# A nanobody against a Tox-REase-5 domain

The target is a Tox-REase-5 domain-containing protein from Sphingobacteriaceae. Its site mixes aromatic and aliphatic side chains with polar groups across helices and loops, so a binder has to cover greasy surface without leaving hydrogen-bonding partners stranded. All structures and binding outcomes here are computed predictions, not measurements.

Target sequence: MKFNGINNGTLLEAKSSYDNFVNKNGEFQDWFIGKDPLVDQARRQLEAANGSVIEWNFSSQKSLNATKTLFEQNNIRSILLKYTPIN

Starting nanobody: EVQLQASGGGLVQAGGSLRLSCAASRSISSLLDMGWYRQAPGKQRELVASISSSGKTHYPDSVKGRFAISRDNAENTVYLQMNSLKPEDTAVYYCNTLDRDIEAFWGQGTQVTVSS

Predicted structure:
């Protein structure tokens, strides 16, 4: 399993903006096929991390919030979701 | 990683047809899906059509029955056939893909203008 980087033992993943796939309620659209692959990616990363902290970085709060809801719905609770705006 | 080139836009009379093309820089069989979106000035970008790697398609009600998405794996190209065009279809049309790492890539837009 691949990560975008490591910082002080934390495994870092940078995520694309998914804003165009998010509905007015802040959740991923029903037709967005990336939902299951995102959950699968998260689960594989948790398995590979062997107790290391995982952080997913988003340049968009909208994408972060939709991912947070998706993870809650799938009982994924141990990945840090961080908003990292692009200057 | 994936470059997308959209083409085929233009000016067309209401009731007319256009076919948009989206050429990918790598094999489209290796991508999760491809899709067409549109954005009118001052509005959010909205889904027009999507097609998965298995060929499953999805359309919003606003275009269902009028628009058809298809793929040509040999040409690494996805098409959007737009029939019975209405002035409300006027927008910049963008193609999009998700790769297997769930990274989203967008093409440059192509303008579609439907005159009454």
């Amino acid at each position: 399993m691949k990560f975008n980087g490591i910082n002080n033992g934390t495994l870092l993943e940078a995520k694309s903006s998914y804003d165009n796939f998010v509905n007015k309620n802040g959740e991923f659209q029903d037709w967005f096929i990336g939902k299951d692959p995102l959950v699968d990616q998260a689960r594989r990363q948790l398995e590979a991390a062997n107790g290391s902290v995982i952080e997913w970085n988003f340049s968009s709060q909208k994408s972060l919030n939709a991912t947070k809801t998706l993870f809650e719905q799938n009982n994924i609770r141990s990945i840090l979701l961080k908003y990292t705006p692009i200057n | 990683e994936v470059q997308l080139q959209a083409s085929g836009g233009g000016l067309v009379q209401a009731g007319g047809s256009l076919r948009l093309s989206c050429a990918a820089s790598r094999s489209i069989s290796s991508l999760l899906d491809m899709g067409w979106y549109r954005q009118a000035p001052g509005k959010q970008r909205e889904l027009v059509a999507s097609i998965s790697s298995s060929g499953k398609t999805h359309y919003p009600d606003s275009v269902k029955g009028r628009f058809a998405i298809s793929r040509d794996n040999a040409e690494n190209t996805v098409y959007l056939q737009m029939n019975s065009l209405k002035p409300e279809d006027t927008a910049v049309y963008y193609c999009n893909t998700l790769d297997r790492d769930i990274e989203a890539f967008w093409g440059q837009g192509t303008q579609v203008t439907v005159s009454s």

Numbering runs sequentially along each chain, not by an antibody convention. At the start, the binder's CDR3 lies against target Ser16, Tyr18, Phe21, Phe32 and the helical patch of Pro37, Leu38 and Gln41. CDR1 meets target Ile33 and Pro37, while CDR2 and the framework cover Trp31, and the framework also reaches Asn20 and Phe21. Each candidate is built on, and compared with, the best design so far, called the template. Replacements always refer to the binder.

## 1. I102L

My read on I102L is a probable loss in predicted affinity. In CDR3, Ile102 hydrogen-bonds through its backbone to target Tyr18 and nestles against Tyr18, Pro37, Leu38 and Gln41. Leucine moves the side-chain branch outward, which may spoil the fit in this version of the loop, but the complex is too uncertain to show how. The template stays.

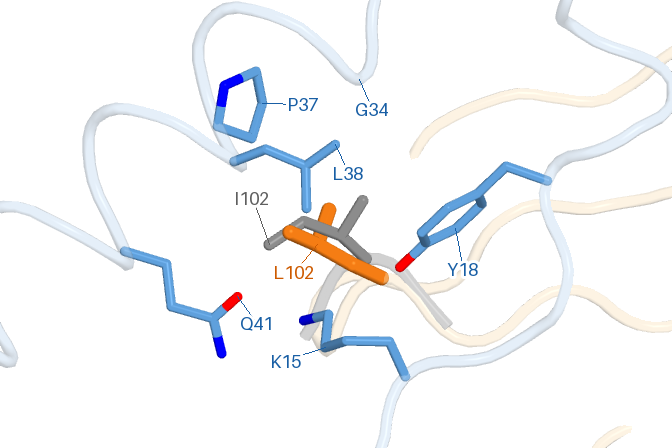
I102L near target Tyr18, Pro37, Leu38 and Gln41, with the old side chain gray, the new one orange and target residues blue. Only one of the repeated predictions is pictured each time, with dashes for its possible hydrogen bonds; the text counts only contacts that most of the models share.

## 2. L32K/D101V

With L32K/D101V, predicted affinity is greatly diminished. CDR1's Leu32 rests on target Pro37, and CDR3's Asp101 grazes target Lys15 and Gln41. The pair puts a charge at a nonpolar contact and removes an acid near a lysine. Either could hurt, and no reliable binding geometry emerges to tell them apart. Both are dropped.

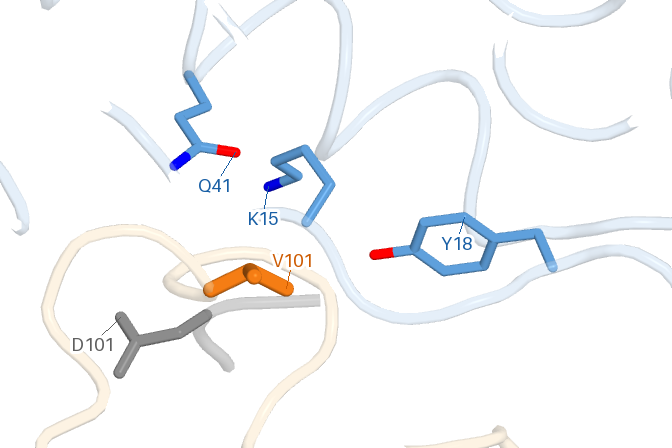
D101V beside target Lys15, Tyr18 and Gln41.

## 3. S52T/A104P

For S52T/A104P, the model expects binding to rise. CDR2 position 52 makes no consistent contact with either residue. In CDR3, proline gives up Ala104's backbone hydrogen bond to target Ser16 but extends its packing from Phe21 to Ser16 and Tyr18, while binder Glu103 picks up a hydrogen bond to Ser16. Fuller coverage of the aromatics is a plausible cause, although neither replacement is isolated. Both enter the template.

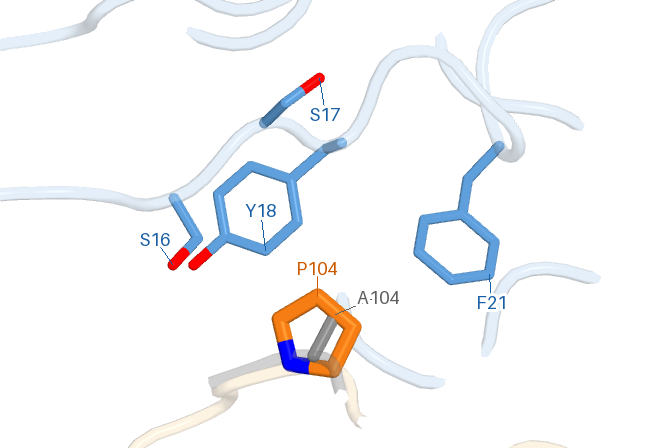
A104P among target Ser16, Tyr18 and Phe21.

## 4. L98I/I102M

Under L98I/I102M, modelled affinity moves sharply downward. The template's Leu98 sits on target Phe21 and Phe32, and Ile102 on the helical patch. Both CDR3 positions remain hydrophobic, so side-chain shape may be the issue, but the candidate cannot be placed with confidence. It is set aside.

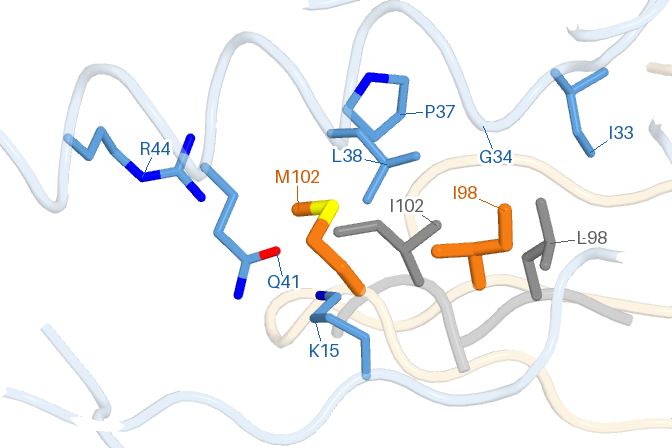
L98I/I102M near target Ile33, Pro37, Leu38 and Gln41.

## 5. D33E/L98V

D33E/L98V seems to diminish predicted affinity. In CDR1, Glu33 lies against target Ile33 just as aspartate does. The shorter Val98 holds target Phe21 but loses Phe32, while binder Ile102 gains contact with Tyr18. Lost aromatic coverage could explain the decline, though the glutamate may contribute. Neither is kept.

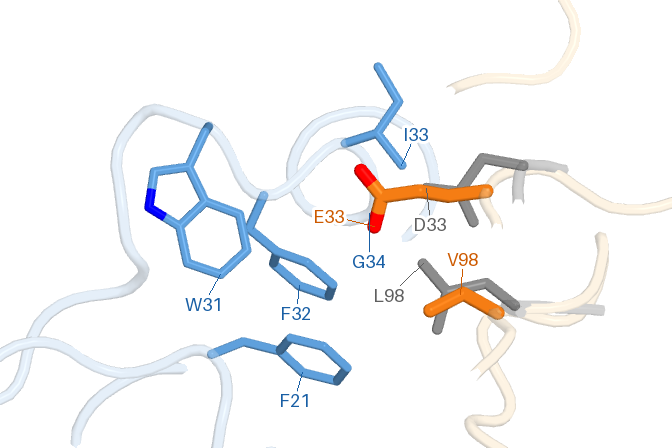
D33E/L98V beside target Phe21, Phe32 and Ile33.

## 6. D33Q

Here D33Q raises predicted binding. Gln33 keeps aspartate's packing on target Ile33 and adds hydrogen bonds to the backbone of Trp31 and Ile33. An amide can donate to backbone carbonyls, which a charged carboxylate cannot, and this likely underlies the gain. Binder Ile102 also trades its contact with target Gln41 for one with Tyr18. Gln33 joins the template.

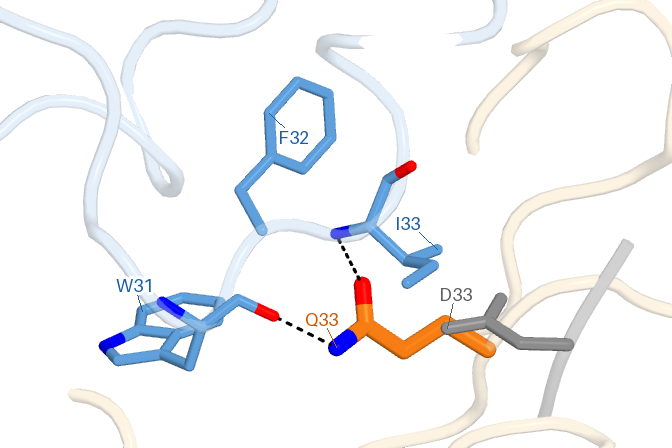
D33Q against target Trp31, Phe32 and Ile33.

## 7. S50E

I read S50E as a probable drop in modelled affinity. CDR2's Ser50 only brushes target Trp31, and glutamate adds just a glancing contact with Ile33. Meanwhile, binder Gln33 loses its hydrogen bonds to the target backbone, suggesting that the larger, charged side chain disturbs them. Serine stays.

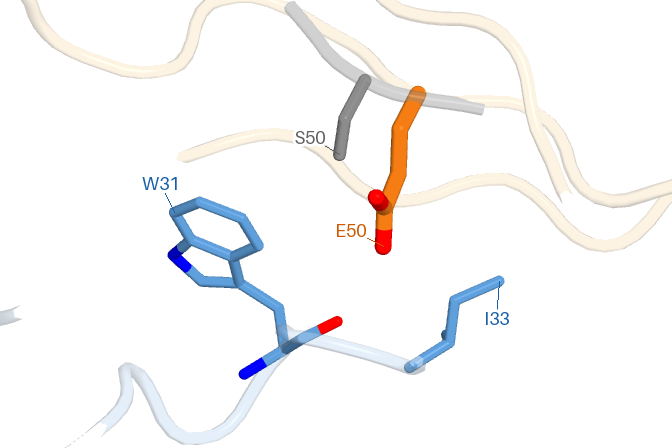
S50E near target Trp31 and Ile33.

## 8. L98I

With L98I, predicted affinity is roughly retained. Leu98 contacts only target Phe32 in this template, whereas isoleucine reaches Phe21 as well, to no evident benefit. This tolerance hints that methionine was the larger problem in candidate 4, though that template differed. Leucine is kept.

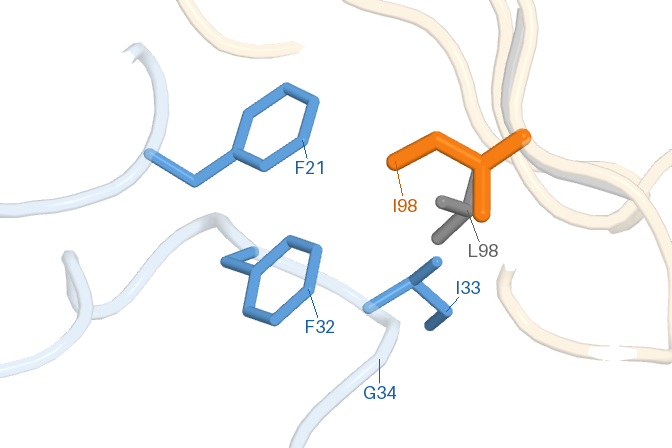
L98I beside target Phe21 and Phe32.

## 9. L98Y

For L98Y, the model expects binding to fall steeply. A large ring with a hydroxyl replaces the leucine resting on target Phe32, and no dependable complex results. Since isoleucine is tolerated, the space probably suits a medium aliphatic side chain and cannot take tyrosine's bulk. The template is unchanged.

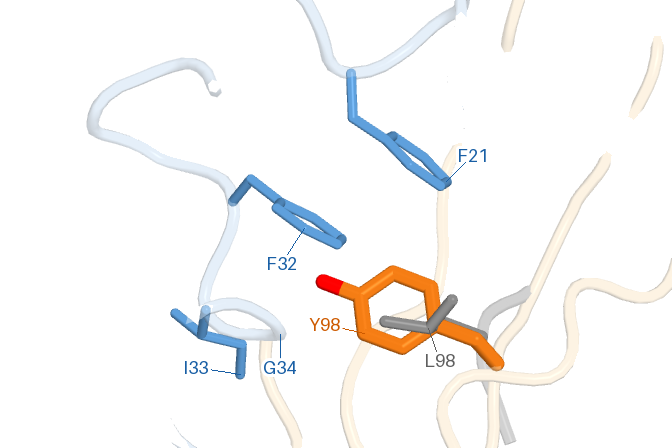
L98Y beside target Phe21, Phe32 and Ile33.

## 10. I102L/E103D

Under I102L/E103D, computed affinity moves downward. Leu102 preserves the backbone bond to target Tyr18 and the packing on Pro37 and Leu38, but loses isoleucine's packing on Tyr18 and Gly34. Asp103 still hydrogen-bonds to target Ser16. Thinner packing may be responsible, though the shorter acid is not cleared. Both are discarded.

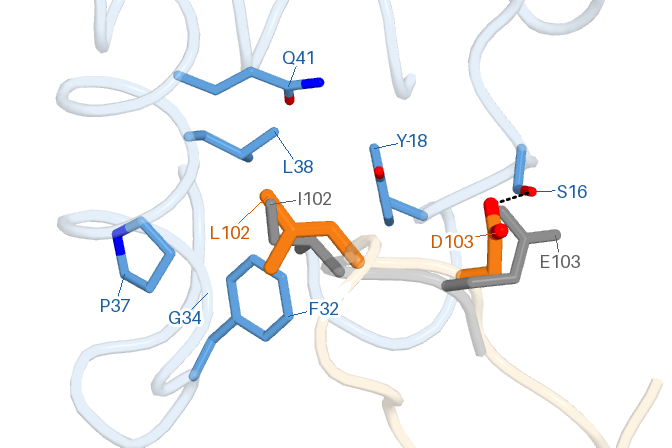
I102L/E103D near target Ser16, Tyr18, Gly34, Pro37 and Leu38.

## 11. Q33E/T52V

Q33E/T52V seems to weaken modelled binding. Glu33 still touches target Ile33 but forfeits glutamine's bonds to the target backbone. Val52 loses threonine's faint contact with Ile33, and binder Ile102 slips off Tyr18. Glutamate is nearly glutamine's shape, so the missing donor is the likeliest cause, in line with candidate 6, although valine may share the cost. Gln33 and Thr52 remain.

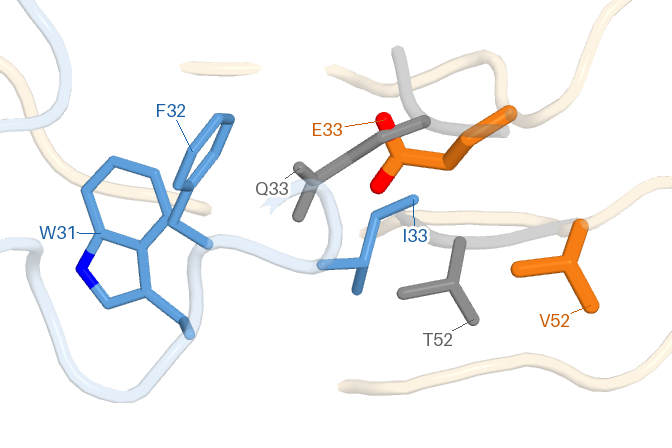
Q33E/T52V near target Trp31, Phe32 and Ile33.

## 12. I102L/P104V

Here I102L/P104V raises expected binding. Val104 matches proline's packing on target Ser16, Tyr18 and Phe21 and, having a backbone NH, restores the hydrogen bond to Ser16. Leu102 keeps its backbone bond to Tyr18 and covers Pro37, Leu38 and now Gln41, while giving up packing on Tyr18 and Gly34. Framework Tyr37 gains contact with target Asn20.

Leu102 appears in weaker candidates alongside Ala104 or Pro104, so valine may either outweigh a cost or help leucine fit. Valine is never tested alone, and the pair goes into the template together.

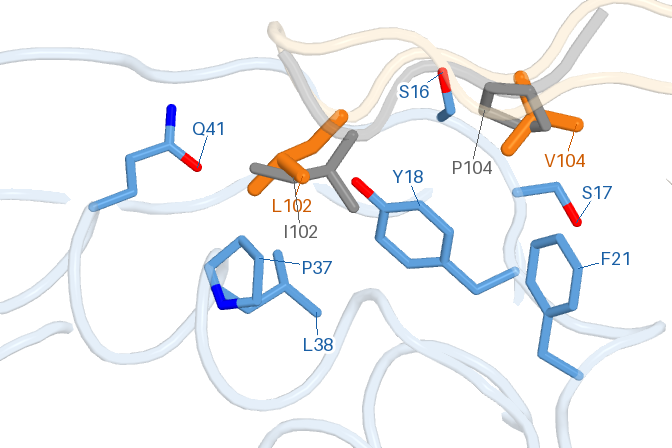
I102L/P104V along target Ser16, Tyr18, Phe21, Pro37, Leu38 and Gln41.

## 13. L31M

My read on L31M is probably no real difference in predicted affinity. Neither side chain at this CDR1 position engages the target consistently, which would account for the indifference. Leu31 stays.

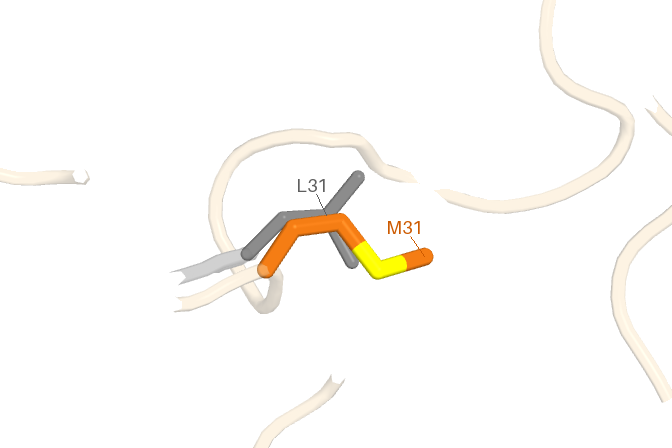
L31M, with no target residue close enough to draw.

## 14. V104H

With V104H, modelled affinity is heavily diminished. Histidine bonds to the backbone of target Ser17 and still touches Tyr18, but loses valine's bond to Ser16 and its packing on Ser16 and Phe21. Binder Gln33 also loses its bond to target Ile33. The polar ring appears to fit poorly where a compact side chain sits well. Valine is retained.

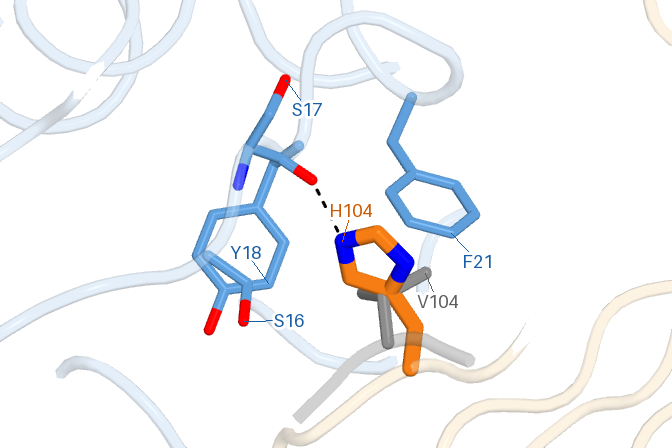
V104H among target Ser16, Ser17, Tyr18 and Phe21.

## 15. H58E/V104T

For H58E/V104T, the model expects a large fall in binding. CDR2's Glu58 lies on target Trp31, as histidine does. Thr104 keeps valine's contacts and adds hydrogen bonds to target Ser16 and the Ser17 backbone, so the contacts do not explain the loss. A carboxylate against tryptophan or a hydroxyl among aromatics could each be costly to strip of water. Neither is adopted.

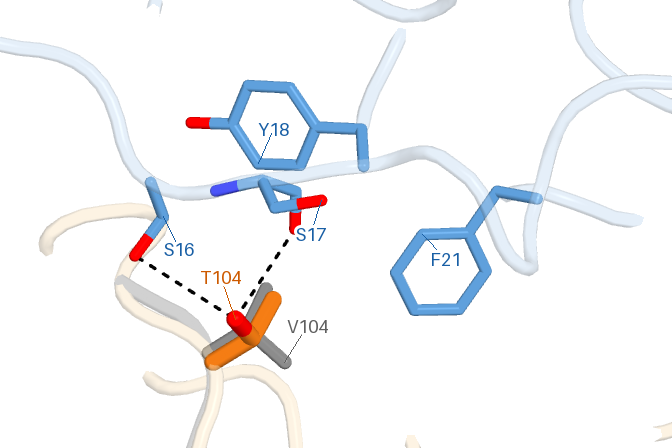
V104T among target Ser16, Ser17, Tyr18 and Phe21.

## 16. L102W/E103H

Under L102W/E103H, predicted affinity moves far downward. The template's Leu102 fits against the helical patch, while Glu103 now only skims target Ser16. Tryptophan may be too large for the patch, but the model finds no trustworthy arrangement, and histidine's share is unknown. The template stands.

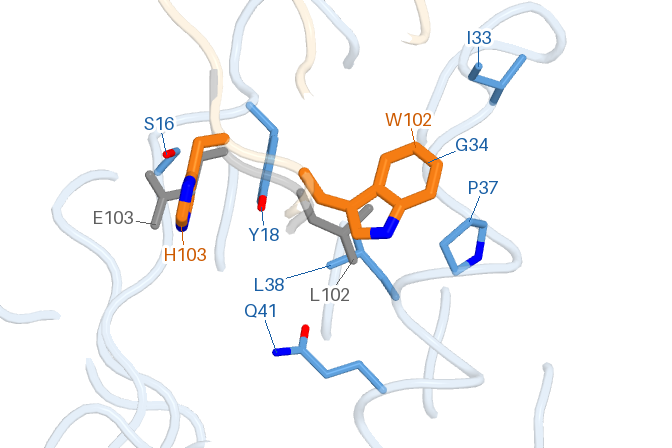
L102W/E103H near target Ser16, Tyr18, Pro37, Leu38 and Gln41.

## The resulting design

Candidate 12 is the best overall, carrying D33Q/S52T/I102L/A104V relative to the start. It is predicted to bind far better than the starting nanobody, with a confidently modelled interface.

Final sequence: EVQLQASGGGLVQAGGSLRLSCAASRSISSLLQMGWYRQAPGKQRELVASITSSGKTHYPDSVKGRFAISRDNAENTVYLQMNSLKPEDTAVYYCNTLDRDLEVFWGQGTQVTVSS

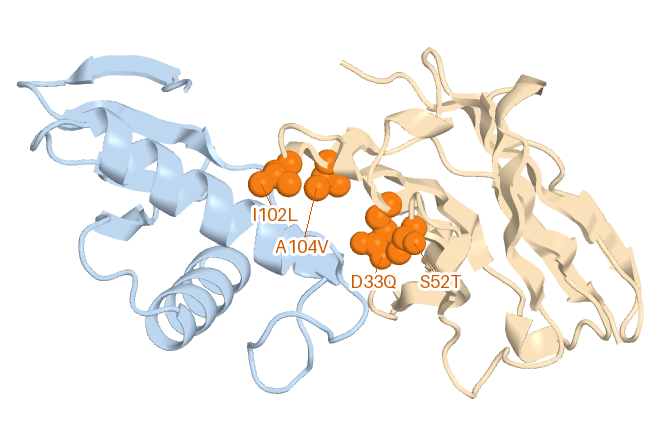
The final complex, with the target pale blue, the binder pale orange and side chains that differ from the start shown as orange spheres.

## What this target wants

The predictions favor compact aliphatic side chains in CDR3, held by backbone hydrogen bonds. Binder Val104 covers target Tyr18 and Phe21 while bonding to Ser16. Position 102 bonds to Tyr18 and fills the Pro37, Leu38 and Gln41 patch, with leucine favored only in the company of Val104 and isoleucine otherwise. Position 98 takes leucine or isoleucine against target Phe32.

In CDR1, the model prefers glutamine at 33, a neutral donor for the backbone of target Trp31 and Ile33. Binder Leu47 and His58 cover Trp31, Thr52 rests on Ile33, and Tyr37 and Trp106 meet Asn20, though their individual contributions are untested.

The predictions argue against large rings at 98 and 104 and acids at 33 and 50. Tryptophan or methionine at 102, lysine at 32, valine at 101, glutamate at 58 and threonine at 104 are suspect, but only from paired replacements. Extra hydrogen bonds do not guarantee better predicted binding, and the clearest benefit comes from those that leave the hydrophobic packing in place.